A protein surface that mixes small hydrophobic side chains with hydroxyl groups and charges of both signs poses an awkward problem: a binder has to cover the nonpolar parts while compensating any polar group it takes away from water. The target here, a FAS1 domain-containing protein, presents such a surface on its helices, and the binder is a helical minibinder of 82 residues.

Target sequence: MADIVDTAVNAGSFSTLVAAVKAAGLVDTLKGTGPFTVFAPTDEAFAKLPKGTVDALLQDIPKLKKILTYHVVSGKVMAADVVKLKSAKTVEGEDVKIDASNGVKINNATVTTPDVAADNGVIHIIDTVLIPA

Starting binder: SNYERRLEREAERDAEEAFRAWMRYDRSGDPRDEAEAARLIRRYLRKDDELFMKGLLKVMKRHRVKSPLRMVKFVFKVKLHQ

Structure prediction before any mutation:
């Protein structure tokens, strides 16, 4: 079983996420001991952003880091536990809101595939990029 | 430190070389240009992955690259095949 970064790489639908993580210098962090819970937006999720958004973020690494760490929660929070929560504090420091009343939403993002296992945590695949306030 | 600044300057020169090779590939579409860009990127990633990436982002900003994501994805593709 691979760590979170290699799991996202091997899945093949996260090329923008992994490129952003690499550019932000967060690869070693996410390969660390963890455990981490990562809400991982697909390439299609990134495509919903206005054109050029990721390119602009690559030129503003502090902001890119904030957005990426907003997708990360310390600890291994499986979907069964996510649905019990109304919010979770991210590594960035701001909370995400959780609505499990009709499927699972993290802010305005829908969890499309929960509980993707990794050596150092768990990935929940989401259809929308999470943007902190 | 003087050592850190020297390593950063070296990484920027490495990144400039890799960037120019990638630009040739990006414009030509030629597999030989792709192979040369990949060879340089692979070499410089093995030397110091994080410092190369930092230098590359600086180089692309200096050259006012409109879509740095395209090259960053290419670099990642090269890393996958190491």
């Amino acid at each position: 079983m691979a760590d979170i970064v290699d799991t996202a790489v091997n899945a093949g639908s996260f090329s923008t996420l992994v490129a952003a993580v690499k550019a932000a210098g967060l690869v070693d962090t996410l390969k660390g001991t963890g455990p981490f819970t990562v809400f991982a937006p697909t390439d299609e999720a990134f495509a919903k952003l206005p054109k050029g958004t990721v390119d602009a973020l690559l030129q503003d690494i502090p902001k890119l880091k904030k957005i990426l760490t907003y997708h990360v929660v310390s600890g291994k929070v499986m979907a069964a536990d996510v649905v019990k929560l109304k919010s979770a504090k991210t590594v960035e420091g701001e909370d995400v809101k959780i609505d499990a009343s009709n499927g699972v939403k993290i802010n305005n993002a829908t969890v499309t595939t929960p509980d993707v296992a990794a050596d150092n945590g768990v990935i929940h695949i989401i259809d929308t990029v999470l943007i902190p306030a | 430190s003087n050592y850190e600044r020297r390593l950063e300057r070296e990484a920027e020169r490495d990144a400039e070389e890799a960037f120019r090779a990638w630009m040739r590939y990006d414009r030509s579409g030629d597999p030989r240009d792709e192979a040369e860009a990949a060879r340089l990127i692979r070499r410089y990633l093995r030397k110091d992955d994080e410092l190369f990436m930092k230098g590359l982002l600086k180089v692309m900003k200096r050259h006012r690259v409109k879509s740095p994501l395209r090259m960053v994805k290419f670099v990642f593709k090269v890393k996958l095949h190491q």

Every structure and outcome below comes from computation, and none from measurement. Each trial makes one mutation in the incumbent, the best binder so far, and is judged against it.

## Trial 1: L69→H

The L69→H variant, set against the starting design, is predicted to be a far weaker binder. L69, on binder helix 4, rests against target T16, V54 and L58, and its backbone hydrogen-bonds to target D55. The variant cannot be placed reliably on the target, so its contacts are unknown, but a polar imidazole probably suits this largely nonpolar patch poorly. Leucine stays.

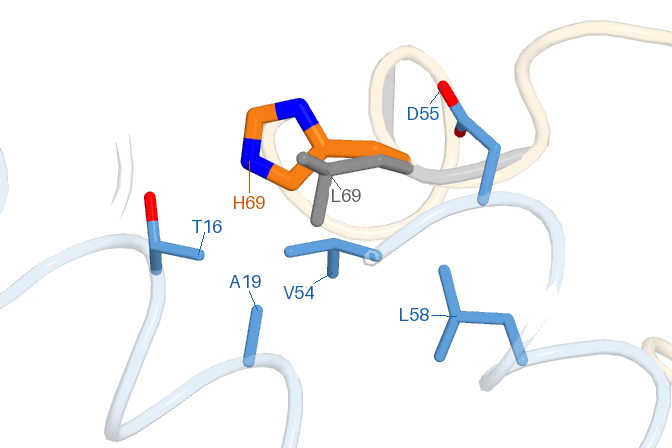
L69→H is overlaid on the earlier design's pose, with the old side chain gray, the new one orange, and target T16, A19, V54, D55 and L58 blue. In every panel, a dashed line is a polar contact in that particular model; the text follows the consensus of the predictions, so the two can differ.

## Trial 2: L80→Y

Relative to the incumbent, L80→Y makes the predicted interaction stronger. Leucine at this helix 4 position lies against target V9, whereas tyrosine grazes target D6, V27 and K31. A longer side chain with a polar tip may suit this mixed edge of the site, although such light contacts do not fully explain the gain. Y80 is carried forward.

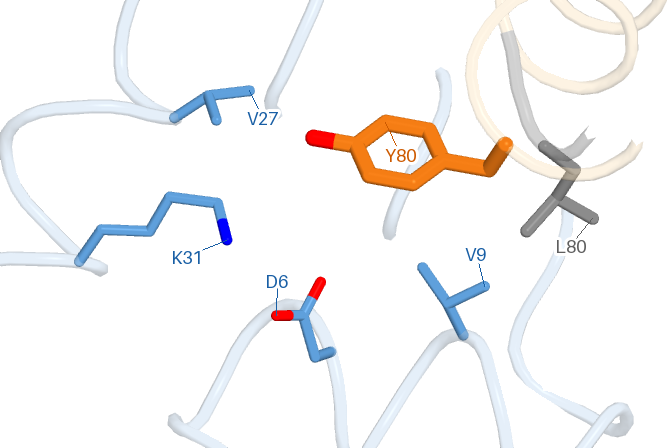
L80→Y is shown with target D6, V9, V27 and K31.

## Trial 3: P68→W

The P68→W mutation severely compromises predicted affinity. P68 begins binder helix 4 and fits against target D55 and L58, and with tryptophan no dependable binding arrangement emerges. The indole may be too large for this close approach, and proline may also help define the start of the helix. The incumbent keeps P68.

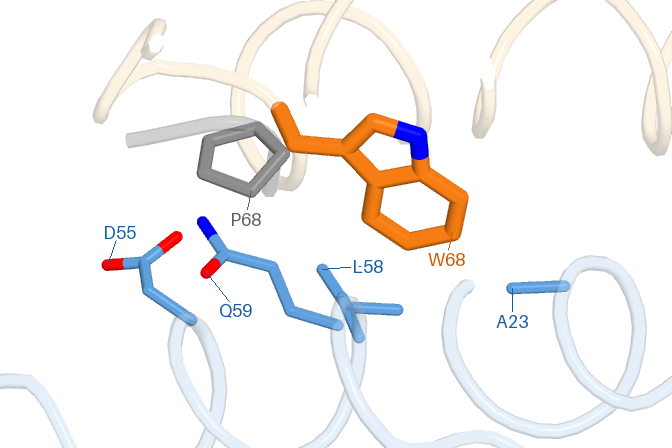
P68→W is overlaid on the earlier design's pose beside target A23, D55, L58 and Q59.

## Trial 4: K79→E

Carrying K79→E, the binder is expected to attach far more firmly. K79, on helix 4, holds a positive charge close to that of target K22, while glutamate forms a salt bridge with the same lysine. Removing a repulsion and adding an attraction in one step probably accounts for the size of the gain. E79 joins Y80 in the incumbent.

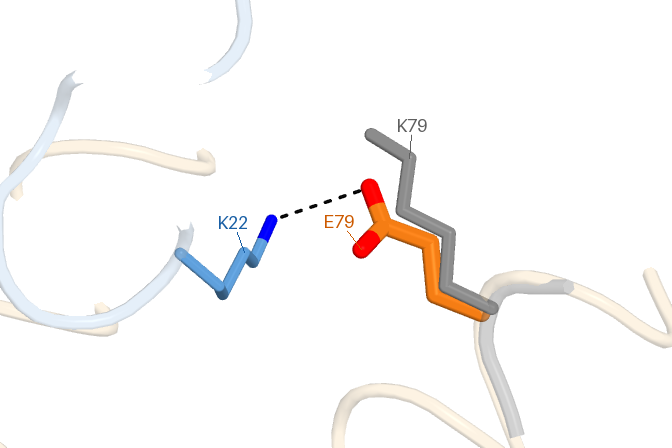
K79→E is shown with target K22.

## Trial 5: K61→R

With K61→R, predicted binding is essentially unaffected. K61, on binder helix 3, leans against target Q59. Arginine keeps that contact and adds a hydrogen bond to the Q59 backbone, which may do little more than replace a bond to water. The mutation is not retained.

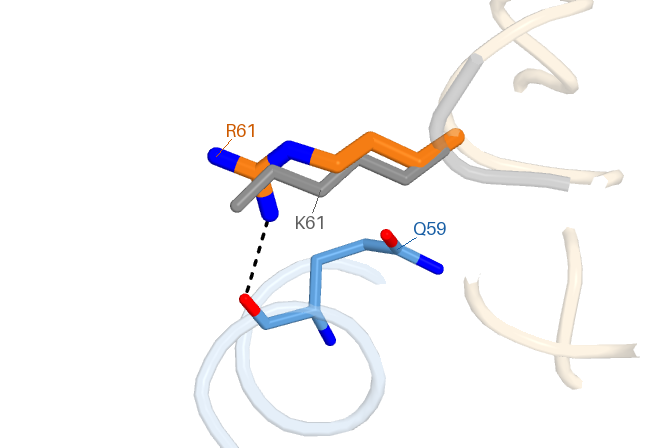
K61→R is shown with target Q59.

## Trial 6: E79→I

Set against the incumbent, the E79→I variant is a weaker binder in the prediction. Isoleucine still touches target K22 from helix 4, but cannot form the glutamate's salt bridge. This suggests that the negative charge has value of its own, beyond relieving the original repulsion. E79 remains.

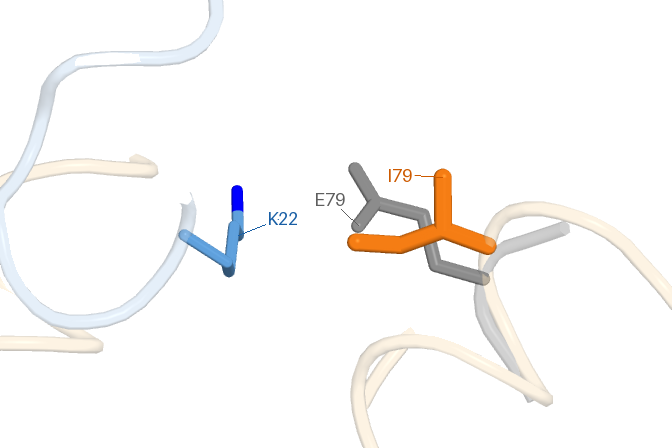
E79→I is shown with target K22.

## Trial 7: K61→E

K61→E makes the modelled interaction neither clearly stronger nor weaker than the incumbent's. Glutamate sits against target Q59 much as lysine does. Since lysine, arginine and glutamate fare alike, this helix 3 contact with an uncharged residue appears indifferent to charge. K61 stays.

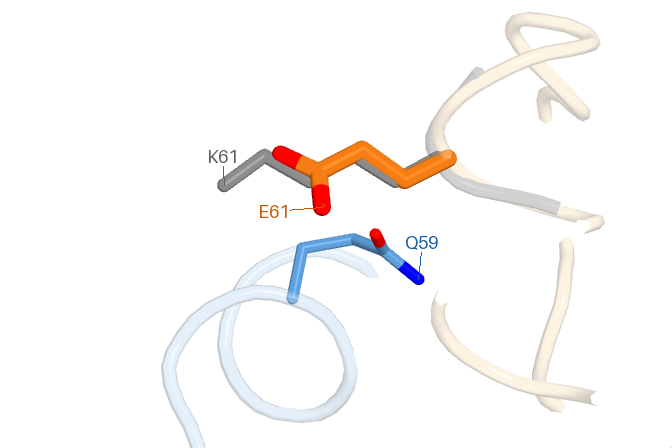
K61→E is shown with target Q59.

## Trial 8: E4→Y

The E4→Y mutation leaves computed affinity about where it is. The position lies on binder helix 1, and neither side chain makes a lasting contact with the target, which is probably why so large a chemical change matters so little. The incumbent is unchanged.

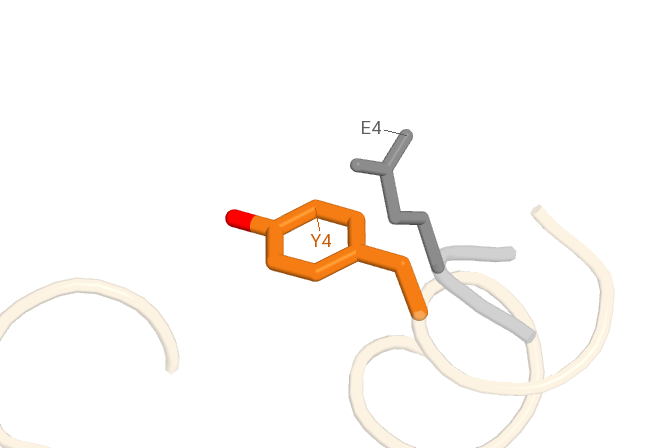
E4→Y is shown with no target residue near enough to draw.

## Trial 9: D49→L

Carrying D49→L, the binder is predicted to attach far less firmly. D49 reaches from helix 3 to form a salt bridge with target K22, the lysine that binder E79 also engages. Leucine makes no persistent target contact, and elsewhere binder L69 loses touch with target T16. The missing charge pair is the likeliest cause, and D49 is kept.

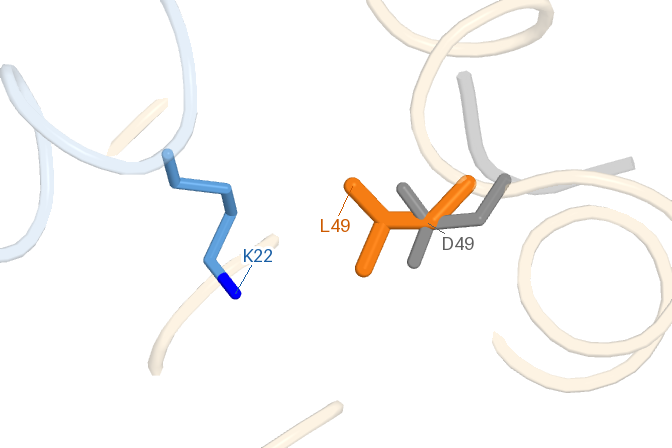
D49→L is shown with target K22.

## Trial 10: L45→F

With L45→F, predicted binding suffers badly. Both side chains only brush target K22 from binder helix 2, so the differences lie elsewhere. Binder D49 loses its salt bridge to K22, and binder M53 loses its contact with that lysine. Meanwhile binder E50 approaches the like charge of target D28, and binder F76 meets target S15. The bulkier ring seems to disturb the arrangement around K22, and the mutation is set aside.

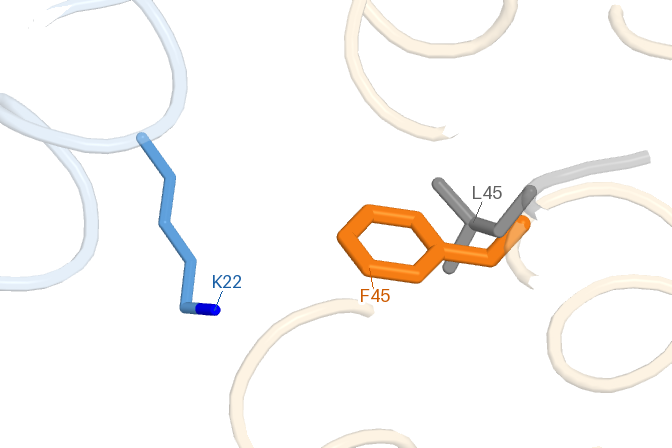
L45→F is shown with target K22.

## Trial 11: K73→H

The K73→H variant is predicted to be a weaker binder than the incumbent. K73, on helix 4, lies along target S15 and T16 and hydrogen-bonds to both, but histidine keeps these interactions only with T16. Binder F76 also trades contact with target K22 for S15, while binder E79 settles against K22. The shorter side chain probably cannot span the same polar patch, so K73 stays.

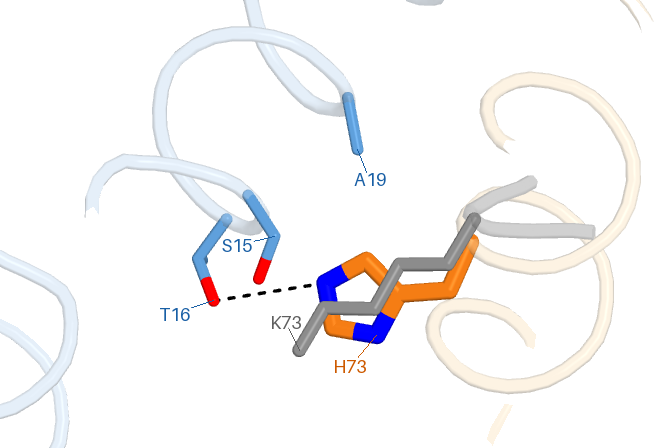
K73→H is shown with target S15, T16 and A19.

## Trial 12: L45→V

Relative to the incumbent, L45→V leaves the computed interaction about as strong. Valine gives up leucine's glancing contact with target K22 at no evident cost. Read alongside phenylalanine, this suggests that the helix 2 position contributes little directly but has limited room for bulk. Leucine is retained.

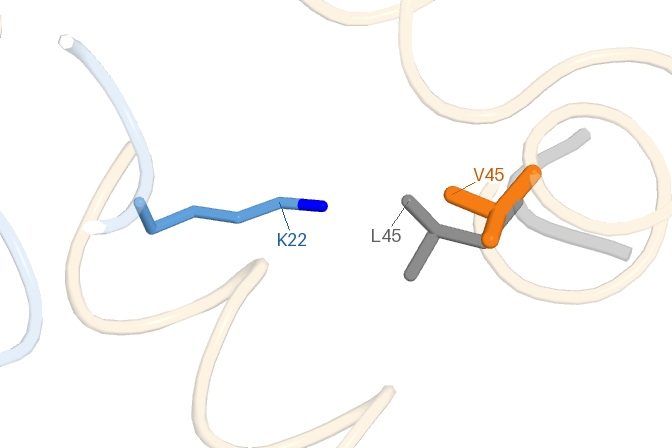
L45→V is shown with target K22.

## Trial 13: K66→I

The K66→I mutation has little effect on predicted affinity. From the binder loop before helix 4, either side chain only skims target D55, so lysine apparently has no substantial charge pairing to lose. Binder E50 again comes near target D28, here without a clear penalty, which argues against that approach alone explaining the L45→F result. K66 remains.

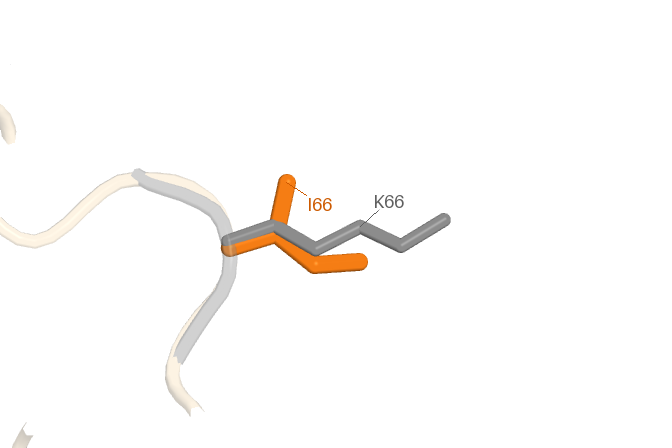
K66→I is shown with no target residue close enough to include.

## Trial 14: L69→I

Carrying L69→I, the binder is expected to attach with about equal firmness. Isoleucine preserves the helix 4 contacts with target V54 and L58 and the backbone hydrogen bond to target D55, and rests against D55 in place of T16. The contrast with histidine suggests that aliphatic character matters more here than exact branching. The incumbent keeps L69.

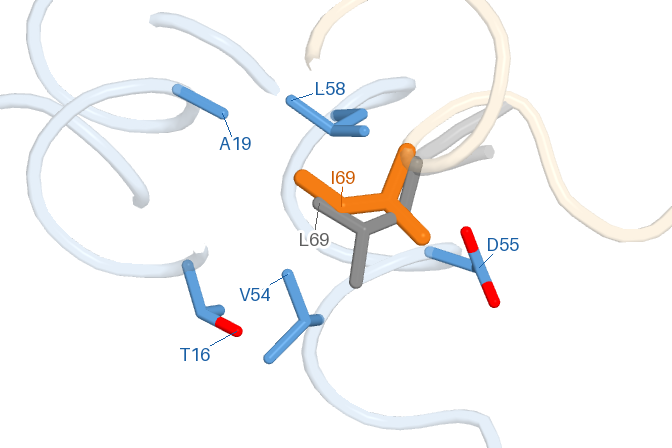
L69→I is shown with target T16, A19, V54, D55 and L58.

## Trial 15: D49→R

With D49→R, modelled binding suffers greatly. The helix 3 salt bridge to target K22 gives way to one with target D28. Binder M53 also loses contact with K22, while binder F76 gains one with target S15. Salt bridges appear not to be interchangeable here, as the new pair does not make up for the losses around K22. D49 stays.

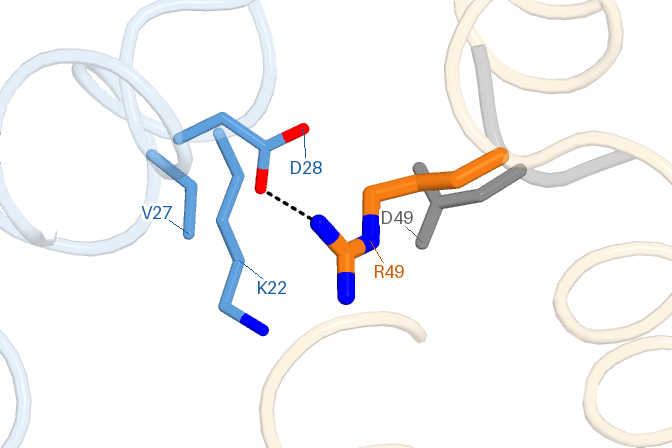
D49→R is shown with target K22, V27 and D28.

## Trial 16: D49→H

The D49→H variant, set against the incumbent, is computed to be a far weaker binder. Histidine lies against target K22 and hydrogen-bonds to it, but the salt bridge is gone. Leucine, arginine and histidine all lack aspartate's negative charge, which makes that charge the most plausible requirement at this helix 3 position. D49 is again kept.

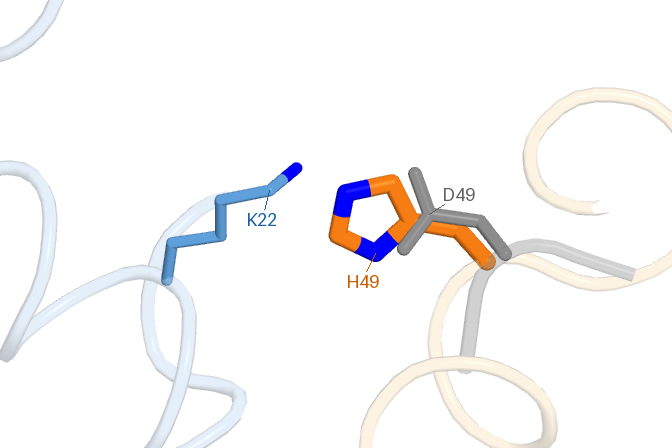
D49→H is shown with target K22.

## Trial 17: F76→V

Relative to the incumbent, F76→V strengthens the predicted interaction. From helix 4, phenylalanine covers target V9, V18 and K22, while valine reaches only V18 and K22. The contacts alone do not explain the gain, though a smaller side chain may let the helix seat more comfortably on the target. V76 is carried forward.

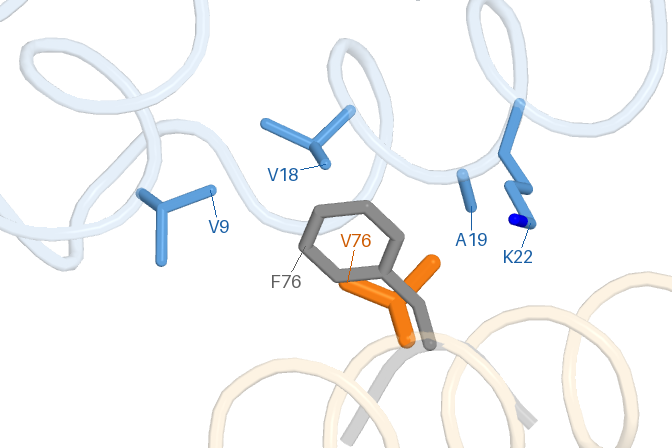
F76→V is shown with target V9, V18, A19 and K22.

## Trial 18: Q82→F

The Q82→F mutation leaves predicted affinity roughly unchanged. Q82, at the binder's C-terminus, touches target V9 and hydrogen-bonds to its backbone, whereas phenylalanine finds no stable contact. Chain ends are often mobile, which may be why these interactions count for little. Q82 is retained.

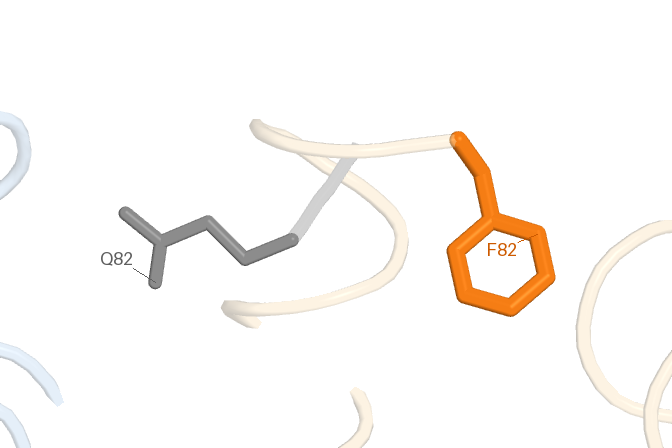
Q82→F is shown with the old binder overlaid on the new pose and no target residue near enough to draw.

## The resulting design

The best design overall carries F76→V/K79→E/L80→Y and is predicted to bind far better than the starting one. Its interface is modelled with confidence, and in it binder Y80 rests against target V9.

Its sequence is: SNYERRLEREAERDAEEAFRAWMRYDRSGDPRDEAEAARLIRRYLRKDDELFMKGLLKVMKRHRVKSPLRMVKFVVKVEYHQ

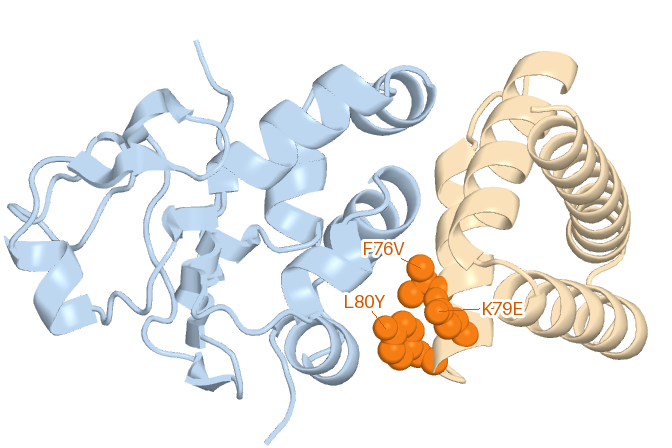
The whole complex is shown with the target pale blue, the binder pale orange, and the side chains changed by F76→V/K79→E/L80→Y as orange spheres.

## What this target wants

The predictions favor, above all, acidic side chains around target K22: aspartate at binder position 49 and glutamate at 79, with M53 lying against the same lysine. Positive or uncharged alternatives fare worse at both acidic positions, even when they still touch K22.

Along helix 4, they favor proline over a bulky aromatic at 68, leucine or isoleucine at 69 against target V54 and L58, and lysine at 73 to reach target S15 and T16. Valine is preferred to phenylalanine at 76, and tyrosine to leucine at 80. Binder M53, L57, S67 and V72 also line the interface, but their preferences are untested, while the mutations tried at 4, 61, 66 and 82 make little difference.

The changes to avoid, by these predictions, are removing negative charge beside target K22, placing large rings at binder positions 45 or 68, and putting histidine in place of the aliphatic side chain at 69 or the long hydrogen-bond donor at 73.